Editing a nanobody against a DUF3572 domain-containing protein

The target is a DUF3572 domain-containing protein from Pseudomonadota: MKSEQAETIALQALSFLVRDDKLLSHFLMTTGLTPQELKKRIREPDLLGGVLDAILSNDTILLDFCNATSLSPETIVMARRALPGGFTIE

The starting nanobody, numbered sequentially along its chain: QVQLVESGGGVVQPGRSLRLSCAASGFFLRYYVMGWYRQAPGKQRELVASISALGDETNYADSVKGRFTISRDNSKNTMYLQMNSLKPEDTAVYYCAKRVGNYFGRTLLYWGQGTQVTVSS

Backbone model:
């Protein structure tokens, strides 16, 4: 998967995440970001990788996102791997 | 809720084999990077083996290459570590780990409770 495609998927994931108050709050707590920092940094590959990690955090979130976008779970995994820090445990 | 439950540990003689299991619940194991870690007394916890999301890549610590095999059974939502040709230096508590995420270079892991492996004559 090209990094451009992965970034597009991650931006879809960000849109999904910010529409859910519980997901957004959990993401901000986990990352330590303020809402202002999130707005400034939305195009950074490290942040976009973290957004996909939030989507991948459990089965319910992952499947809800995939259903909303008609993307497969495998596509989400491949997008995460194409962004910084996502390939393996290191 | 996410749970990881390790089993299959025990006391064995050098040269024997054990197979560890990690039963996962609350997530689909096949979509996550997973690993086995171990901690010997007085030492830091170290990565033994990992398997990529979707299972297309595995990685091993040099000390276990050729002897240990990580695998998984998606139908049982269970990961395995086949440990052959066990040595006394393999004695440790073995932990299953799920990669929760990587946030700005920080890898977050969720741990199981561990299973003891003791290799002694």
């Amino acid at each position: 998967m090209k990094s451009e495609q992965a970034e597009t998927i991650a931006l879809q994931a960000l849109s999904f995440l910010v529409r859910d108050d519980k997901l957004l709050s959990h993401f901000l707590m986990t990352t330590g970001l303020t809402p202002q920092e999130l707005k400034k940094r939305i195009r950074e590959p490290d942040l976009l990788g973290g957004v996909l990690d939030a989507i991948l955090s459990n089965d319910t979130i992952l499947l809800d996102f995939c259903n909303a976008t008609s993307l497969s779970p495998e596509t989400i995994v491949m997008a995460r791997r194409a962004l910084p820090g996502g390939f393996t445990i290191e | 809720q996410v749970q990881l439950v390790e089993s299959g540990g025990g006391v064995v003689q050098p040269g024997r084999s054990l197979r560890l299991s990690c039963a996962a619940s609350g997530f689909f194991l096949r979509y996550y990077v997973m690993g086995w870690y171990r901690q010997a007394p007085g030492k830091q916890r170290e990565l033994v083996a990992s398997i990529s999301a979707l299972g297309d890549e595995t990685n091993y610590a040099d000390s276990v290459k050729g002897r240990f095999t990580i695998s998984r059974d998606n139908s049982k939502n269970t990961m395995y570590l086949q440990m052959n040709s066990l040595k006394p230096e393999d004695t440790a508590v073995y932990y299953c780990a799920k990669r929760v995420g990587n946030y700005f270079g920080r890898t977050l892991l969720y741990w199981g409770q561990g299973t003891q492996v003791t290799v002694s004559s």

All structures and binding effects here are model predictions, and experiments might show otherwise.

Binder Tyr32 hydrogen-bonds to the backbone of target Leu56, while binder Arg99 forms a salt bridge with target Asp53 close to the like-charged Arg80. Would Tyr32Arg/Arg99Ser disrupt binding?

Prediction: No, binding looks undisturbed, and the starting design remains the incumbent, the best so far. Arg32 keeps the backbone bond and pairs with target Asp59, perhaps offsetting the salt bridge that Ser99 gives up.

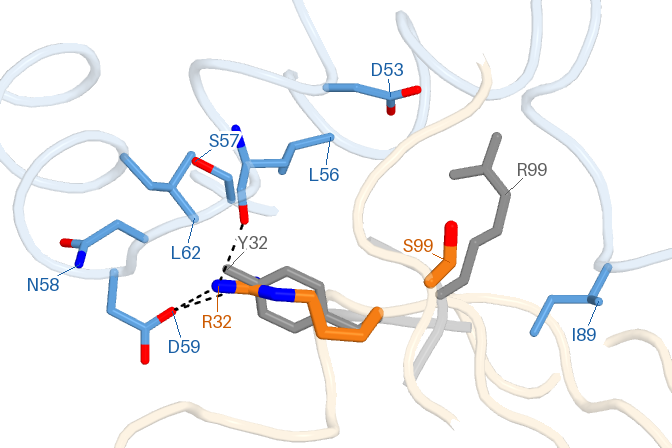
Tyr32Arg/Arg99Ser near target Asp53, Leu56 and Asp59, with old side chains gray, new ones orange and target residues blue. Throughout, dashed lines are the polar contacts of just the one model drawn; the discussion ignores those that don't recur across predictions.

Leu109, in the binder's CDR3 loop, rests against target Ile89. Does Leu109Ser favour binding or disfavour it?

Prediction: Disfavours it, so the incumbent stays. The mutant has no reliable modelled pose, but small, polar serine probably cannot replace leucine's hydrophobic contact.

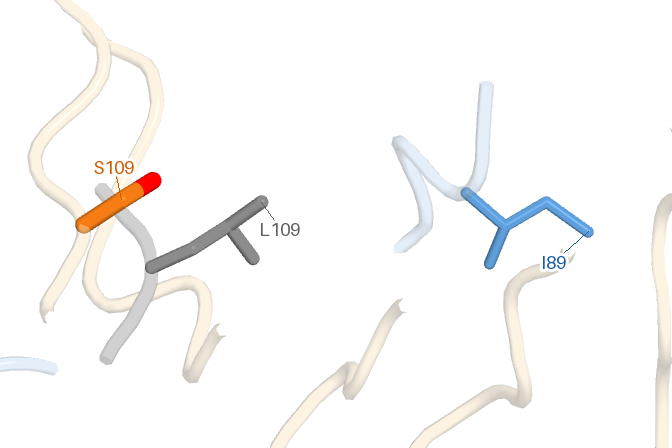
Leu109Ser beside target Ile89.

Binder Asn102, also in CDR3, touches target Gly85 and hydrogen-bonds through its backbone to target Asp53 and Arg80. Will the target be bound less tightly after Asn102Tyr?

Prediction: No, more tightly, and this mutant becomes the incumbent. Tyr102 loses the Arg80 bond but covers target Thr88 as well as Gly85. Binder framework residues Tyr37 and Leu47 now reach target Ile89, suggesting that the ring helps settle the target's C-terminal tail against the nanobody.

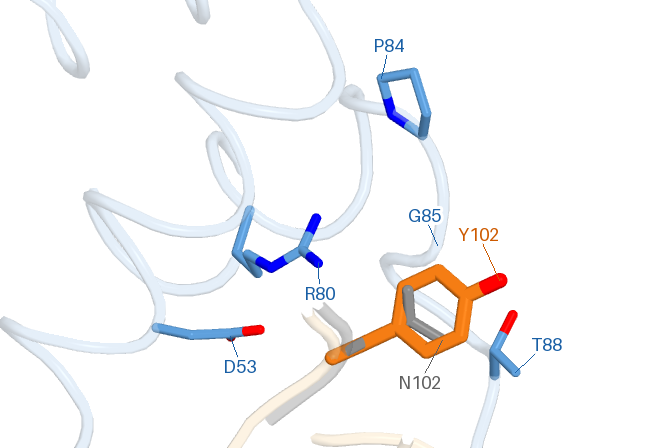
Asn102Tyr among target Asp53, Arg80, Gly85 and Thr88.

Binder Val33, in CDR1, touches target Ile89, and Tyr102 lies on target Gly85 and Thr88. What is the binding outcome of Val33Ala/Tyr102Val?

Prediction: Impaired binding, so neither edit is kept. Val102 loses Thr88, although Ala33 picks it up, and binder Lys98 and Arg99 each lose a bond to the target's backbone. The two smaller side chains may fill the interface less well.

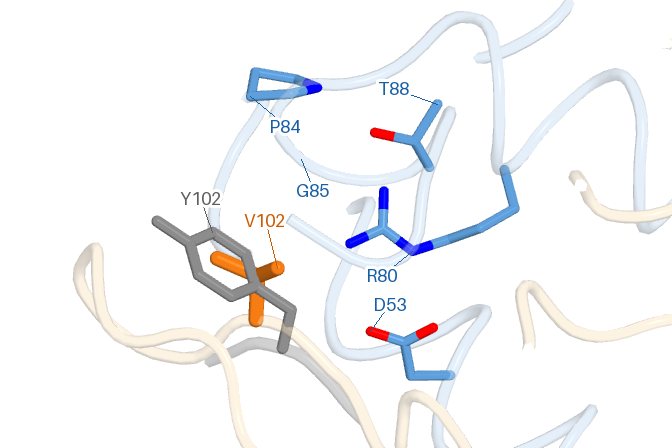
Tyr102Val near target Asp53, Gly85 and Thr88.

Binder Leu54, in CDR2, meets target Val77 and Met78, while Tyr103, in CDR3, sits against target Thr30, Thr31, Gly50 and Asp53. Is Leu54Tyr/Tyr103Phe likely to improve, impair or maintain binding?

Prediction: Likely impairs, and the incumbent stands. Tyr54 trades Met78 for a bond to the backbone of target Glu74, and Phe103 loses Thr30 and Asp53. Poorer packing at either site could be responsible.

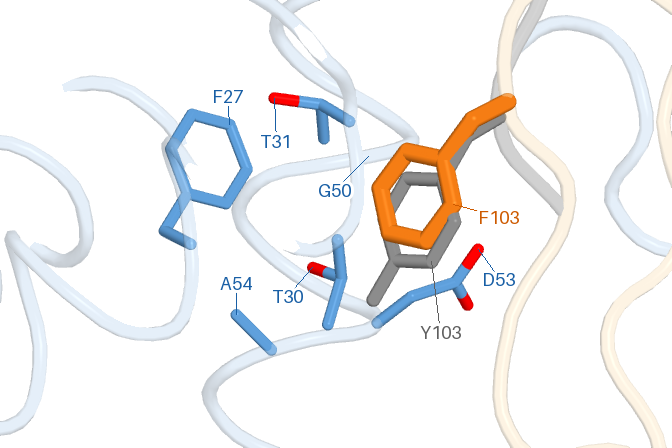
Tyr103Phe among target Thr30, Thr31, Gly50 and Asp53.

Binder Ser52 and Thr107 touch the target's tail at Phe87 and Ile89, respectively. Would Ser52Tyr/Thr107Ile disrupt binding?

Prediction: No, it enhances binding, and both edits are carried forward. Tyr52 lies against Phe87, and Ile107 spans target Thr88 and Ile89. More hydrophobic cover for the tail plausibly outweighs a lost salt bridge between binder Asp56 and target Arg81.

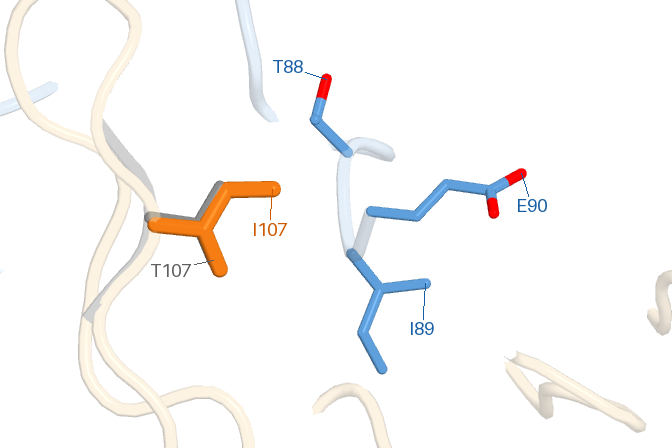
Thr107Ile beside target Thr88, Ile89 and Glu90.

Binder Leu108 only grazes target Thr30, and Leu109 now only grazes target Ile89. Does Leu108Ile/Leu109Thr favour binding or disfavour it?

Prediction: Strongly disfavours it, and both edits are dropped. Ile108 stays marginal, while Thr109 makes no lasting contact. A polar residue at 109 is again suspect, though these small contact changes do not explain so large a loss.

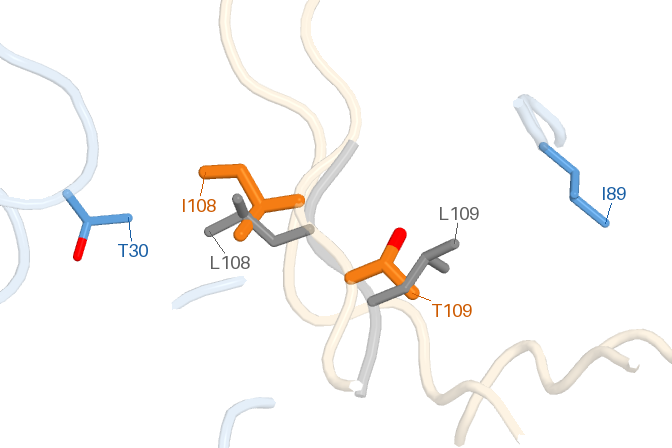
Leu108Ile/Leu109Thr near target Thr30 and Ile89.

Binder Tyr32 hydrogen-bonds to target Leu56 and Asp59, and Tyr52 rests on target Phe87. Will the target be bound less tightly after Tyr32Lys/Tyr52Phe?

Prediction: No, more tightly, making this the new incumbent. Lys32 forms a salt bridge with Asp59, and Phe52 keeps the aromatic contact without a hydroxyl. Charge pairing is a plausible reason, although the two edits cannot be separated.

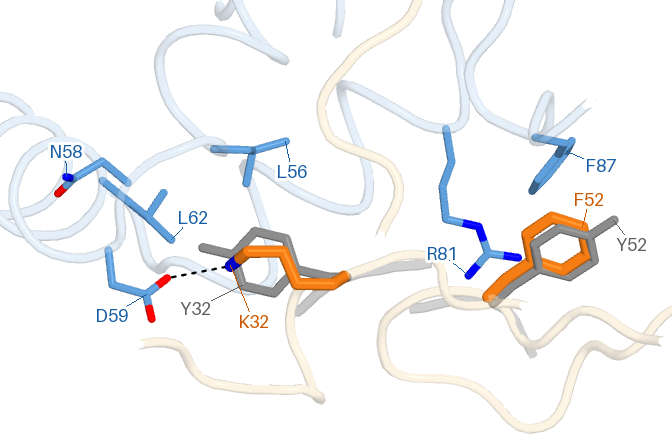
Tyr32Lys/Tyr52Phe near target Leu56, Asp59 and Phe87.

Binder Lys32 pairs with target Asp59, and Tyr103 contacts target Thr30, Thr31, Gly50 and Asp53. How does binding fare with Lys32Arg/Tyr103Phe?

Prediction: Essentially unchanged, so the incumbent stays. Arg32 keeps the salt bridge and adds a bond to the backbone of target Leu56, while Phe103 loses Thr30 and Asp53. Either positive side chain seems to serve at 32.

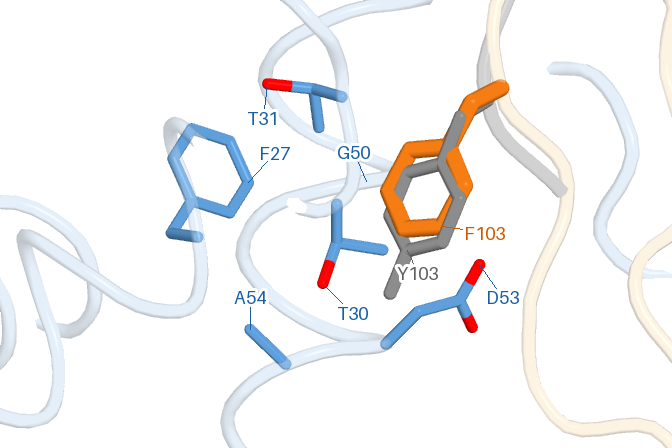
Tyr103Phe beside target Thr30, Thr31, Gly50 and Asp53.

Binder Phe52 touches target Phe87, while Arg99 pairs with target Asp53 and bonds to the backbones of target Gly85 and Thr88. Should Phe52His/Arg99Ile improve, impair or maintain binding?

Prediction: Likely impairs it severely, and the mutant is set aside. His52 keeps Phe87 and bonds to target Arg81, but Ile99 has no stable contact. Losing arginine's polar links may be costly here, yet Arg99Ser was tolerated alongside Tyr32Arg, so His52 or the surrounding sequence may also matter.

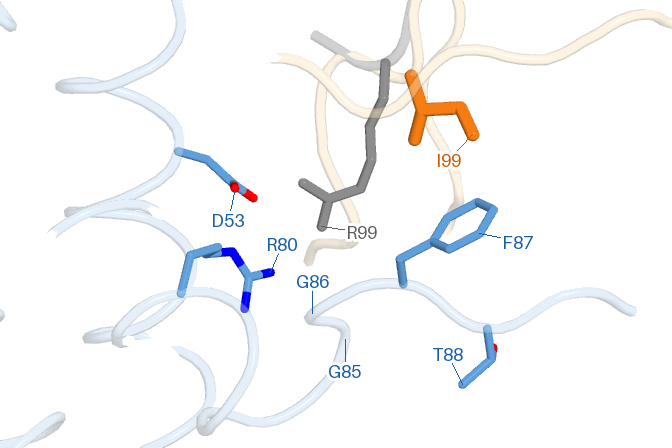
Arg99Ile among target Asp53, Arg80, Gly85 and Thr88.

Binder Val100 brushes target Asp53 and Ser57, and Leu109 brushes target Ile89. Would Val100His/Leu109Met disrupt binding?

Prediction: No, binding looks undisturbed, and the incumbent holds. His100 settles against Ser57 and Met109 against Ile89. Methionine probably preserves the hydrophobic character that serine and threonine lack.

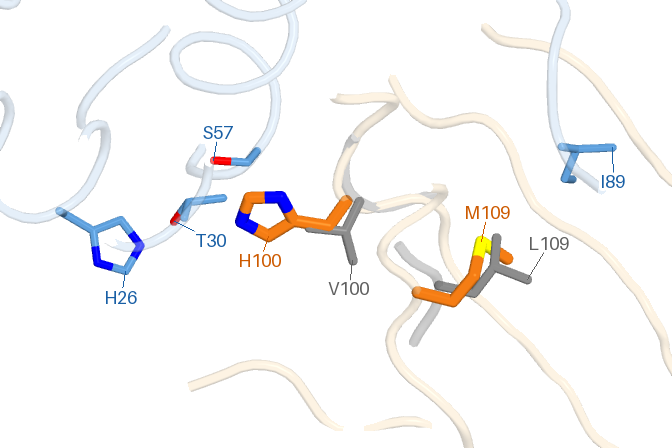
Val100His/Leu109Met near target Ser57 and Ile89.

Binder Tyr102 covers target Gly85 and Thr88, and Tyr103 occupies the patch around target Thr31 and Gly50. Does Tyr102Phe/Tyr103Phe favour binding or disfavour it?

Prediction: Neither, it seems, so the incumbent remains. Both phenylalanines retain the tyrosines' contacts, suggesting that the hydroxyls contribute little.

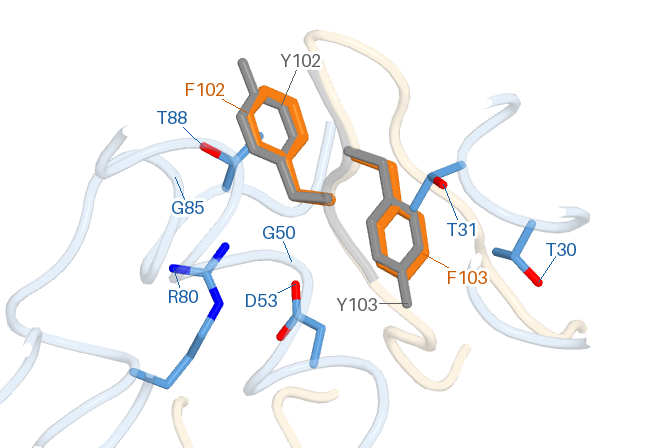
Tyr102Phe/Tyr103Phe among target Thr31, Gly50, Gly85 and Thr88.

Binder Tyr31 lies against target Leu62, Pro73 and Val77, while binder Gly35 and Gly101 lightly touch target Ile89 and Asp53, respectively. Will the target be bound less tightly after Tyr31Arg/Gly35Val/Gly101Ala?

Prediction: Yes, far less tightly, and no edit is kept. Arg31 loses Leu62. Val35 and Ala101 press on Ile89 and Asp53, while binder Ser50 and Tyr103 lose those same partners. Crowding where the glycines were, or removal of the aromatic ring, could explain the drop.

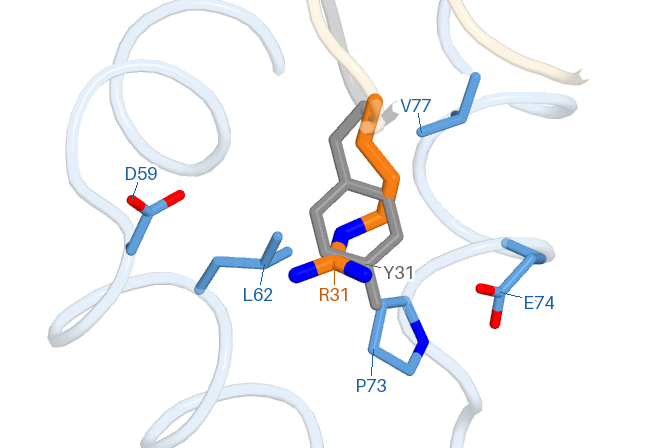
Tyr31Arg near target Leu62, Pro73 and Val77.

Binder Lys32 still pairs with target Asp59, and Tyr102 still covers target Gly85 and Thr88. What is the binding outcome of Lys32Arg/Tyr102Phe?

Prediction: Binding is about the same, leaving the incumbent in place. Arg32 again adds a bond to target Leu56, and Phe102 keeps the existing contacts. Conserving the charge and the ring apparently changes little.

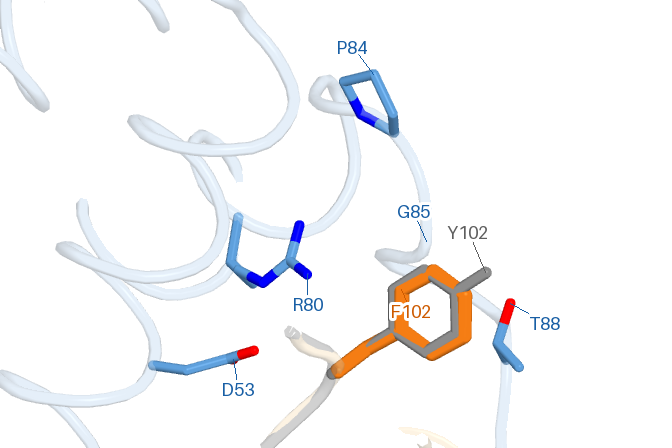
Tyr102Phe beside target Asp53, Gly85 and Thr88.

Binder Val33 rests on target Ile89. Is Val33Ile likely to improve, impair or maintain binding?

Prediction: Likely maintains, so valine stays. Ile33 touches the same partner, suggesting room for an extra carbon but little benefit from it.

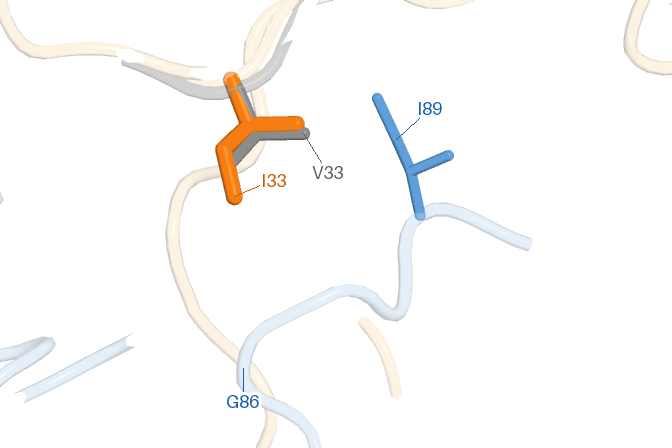
Val33Ile near target Gly86 and Ile89.

Binder Phe52 meets target Phe87, Tyr102 covers target Gly85 and Thr88, and Tyr103 fills the patch around target Thr31. Would Phe52Ser/Tyr102Asn/Tyr103Phe disrupt binding?

Prediction: No, it enhances binding, and this mutant takes over as incumbent, with 52 and 102 back to their starting residues. Ser52 loses Phe87, Asn102 bonds to the Gly85 backbone, and Phe103 keeps its patch. Binder Lys98 and Arg106 regain bonds to the backbones of target Ser57 and Thr30. These polar links may outweigh the lost rings, and the earlier gain from Asn102Tyr suggests that the preference at 102 depends on its surroundings.

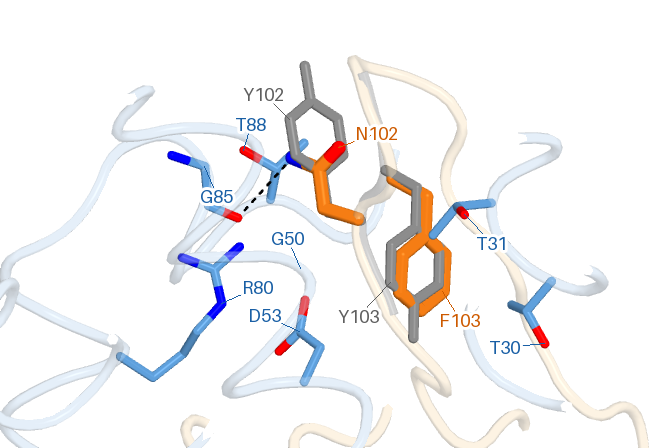
Tyr102Asn/Tyr103Phe among target Thr30, Thr31, Asp53 and Gly85.

Binder Leu54 contacts target Val77 and Met78, and Leu108 skims target Thr30. Does Leu54Gly/Leu108Val favour binding or disfavour it?

Prediction: Neither, it seems, and the incumbent is retained. Neither new residue holds a contact, but binder Tyr31, Lys32 and Ser50 gain some. Leu54's packing appears dispensable, so the earlier setback involving Tyr54 may reflect its bulk.

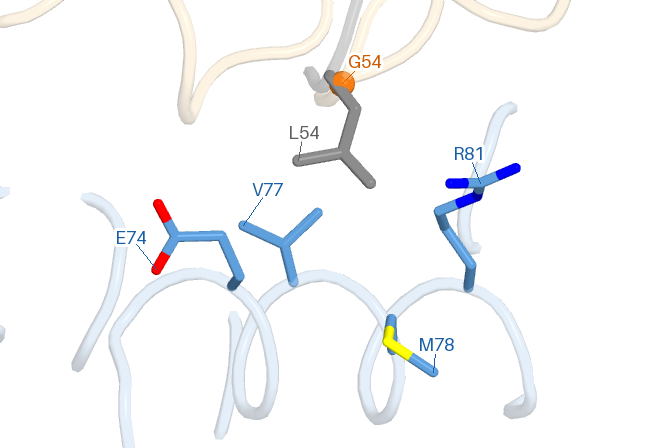
Leu54Gly near target Val77 and Met78.

The best design overall carries Tyr32Lys/Tyr103Phe/Thr107Ile and is predicted to bind far better than the start: QVQLVESGGGVVQPGRSLRLSCAASGFFLRYKVMGWYRQAPGKQRELVASISALGDETNYADSVKGRFTISRDNSKNTMYLQMNSLKPEDTAVYYCAKRVGNFFGRILLYWGQGTQVTVSS

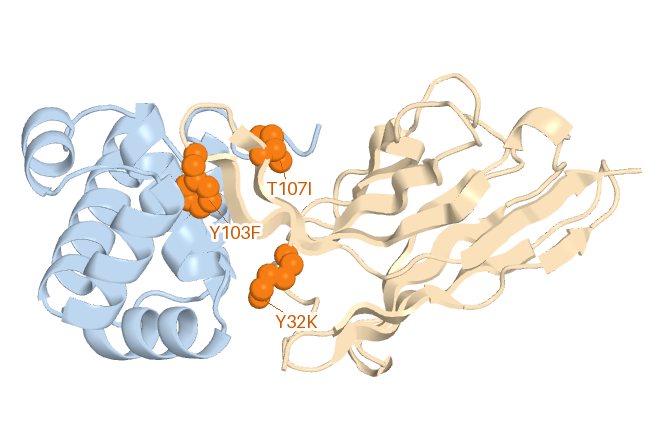
The final complex, with the target pale blue, the binder pale orange and the side chains changed by Tyr32Lys/Tyr103Phe/Thr107Ile as orange spheres.

The predictions favour a binder that covers the target's tail around Ile89 with hydrophobic side chains: valine or isoleucine at 33, isoleucine at 107, and leucine or methionine at 109. They also favour lysine or arginine at 32, facing target Asp59, and keeping Arg99 opposite target Asp53. Aromatic residues at binder positions 31, 103 and 104 cover the target's helical surface, with no hydroxyl needed at 103. Positions 52 and 102 accept rings or small polar residues, depending on context.

The clearest thing to avoid is a small polar residue at 109. Predicted binding also suffers in combinations that shrink 33 and 102 to small aliphatic residues, put tyrosine at 54, pair His52 with Ile99, or replace Tyr31 along with Gly35 and Gly101, though no single edit in those mutants can take the blame.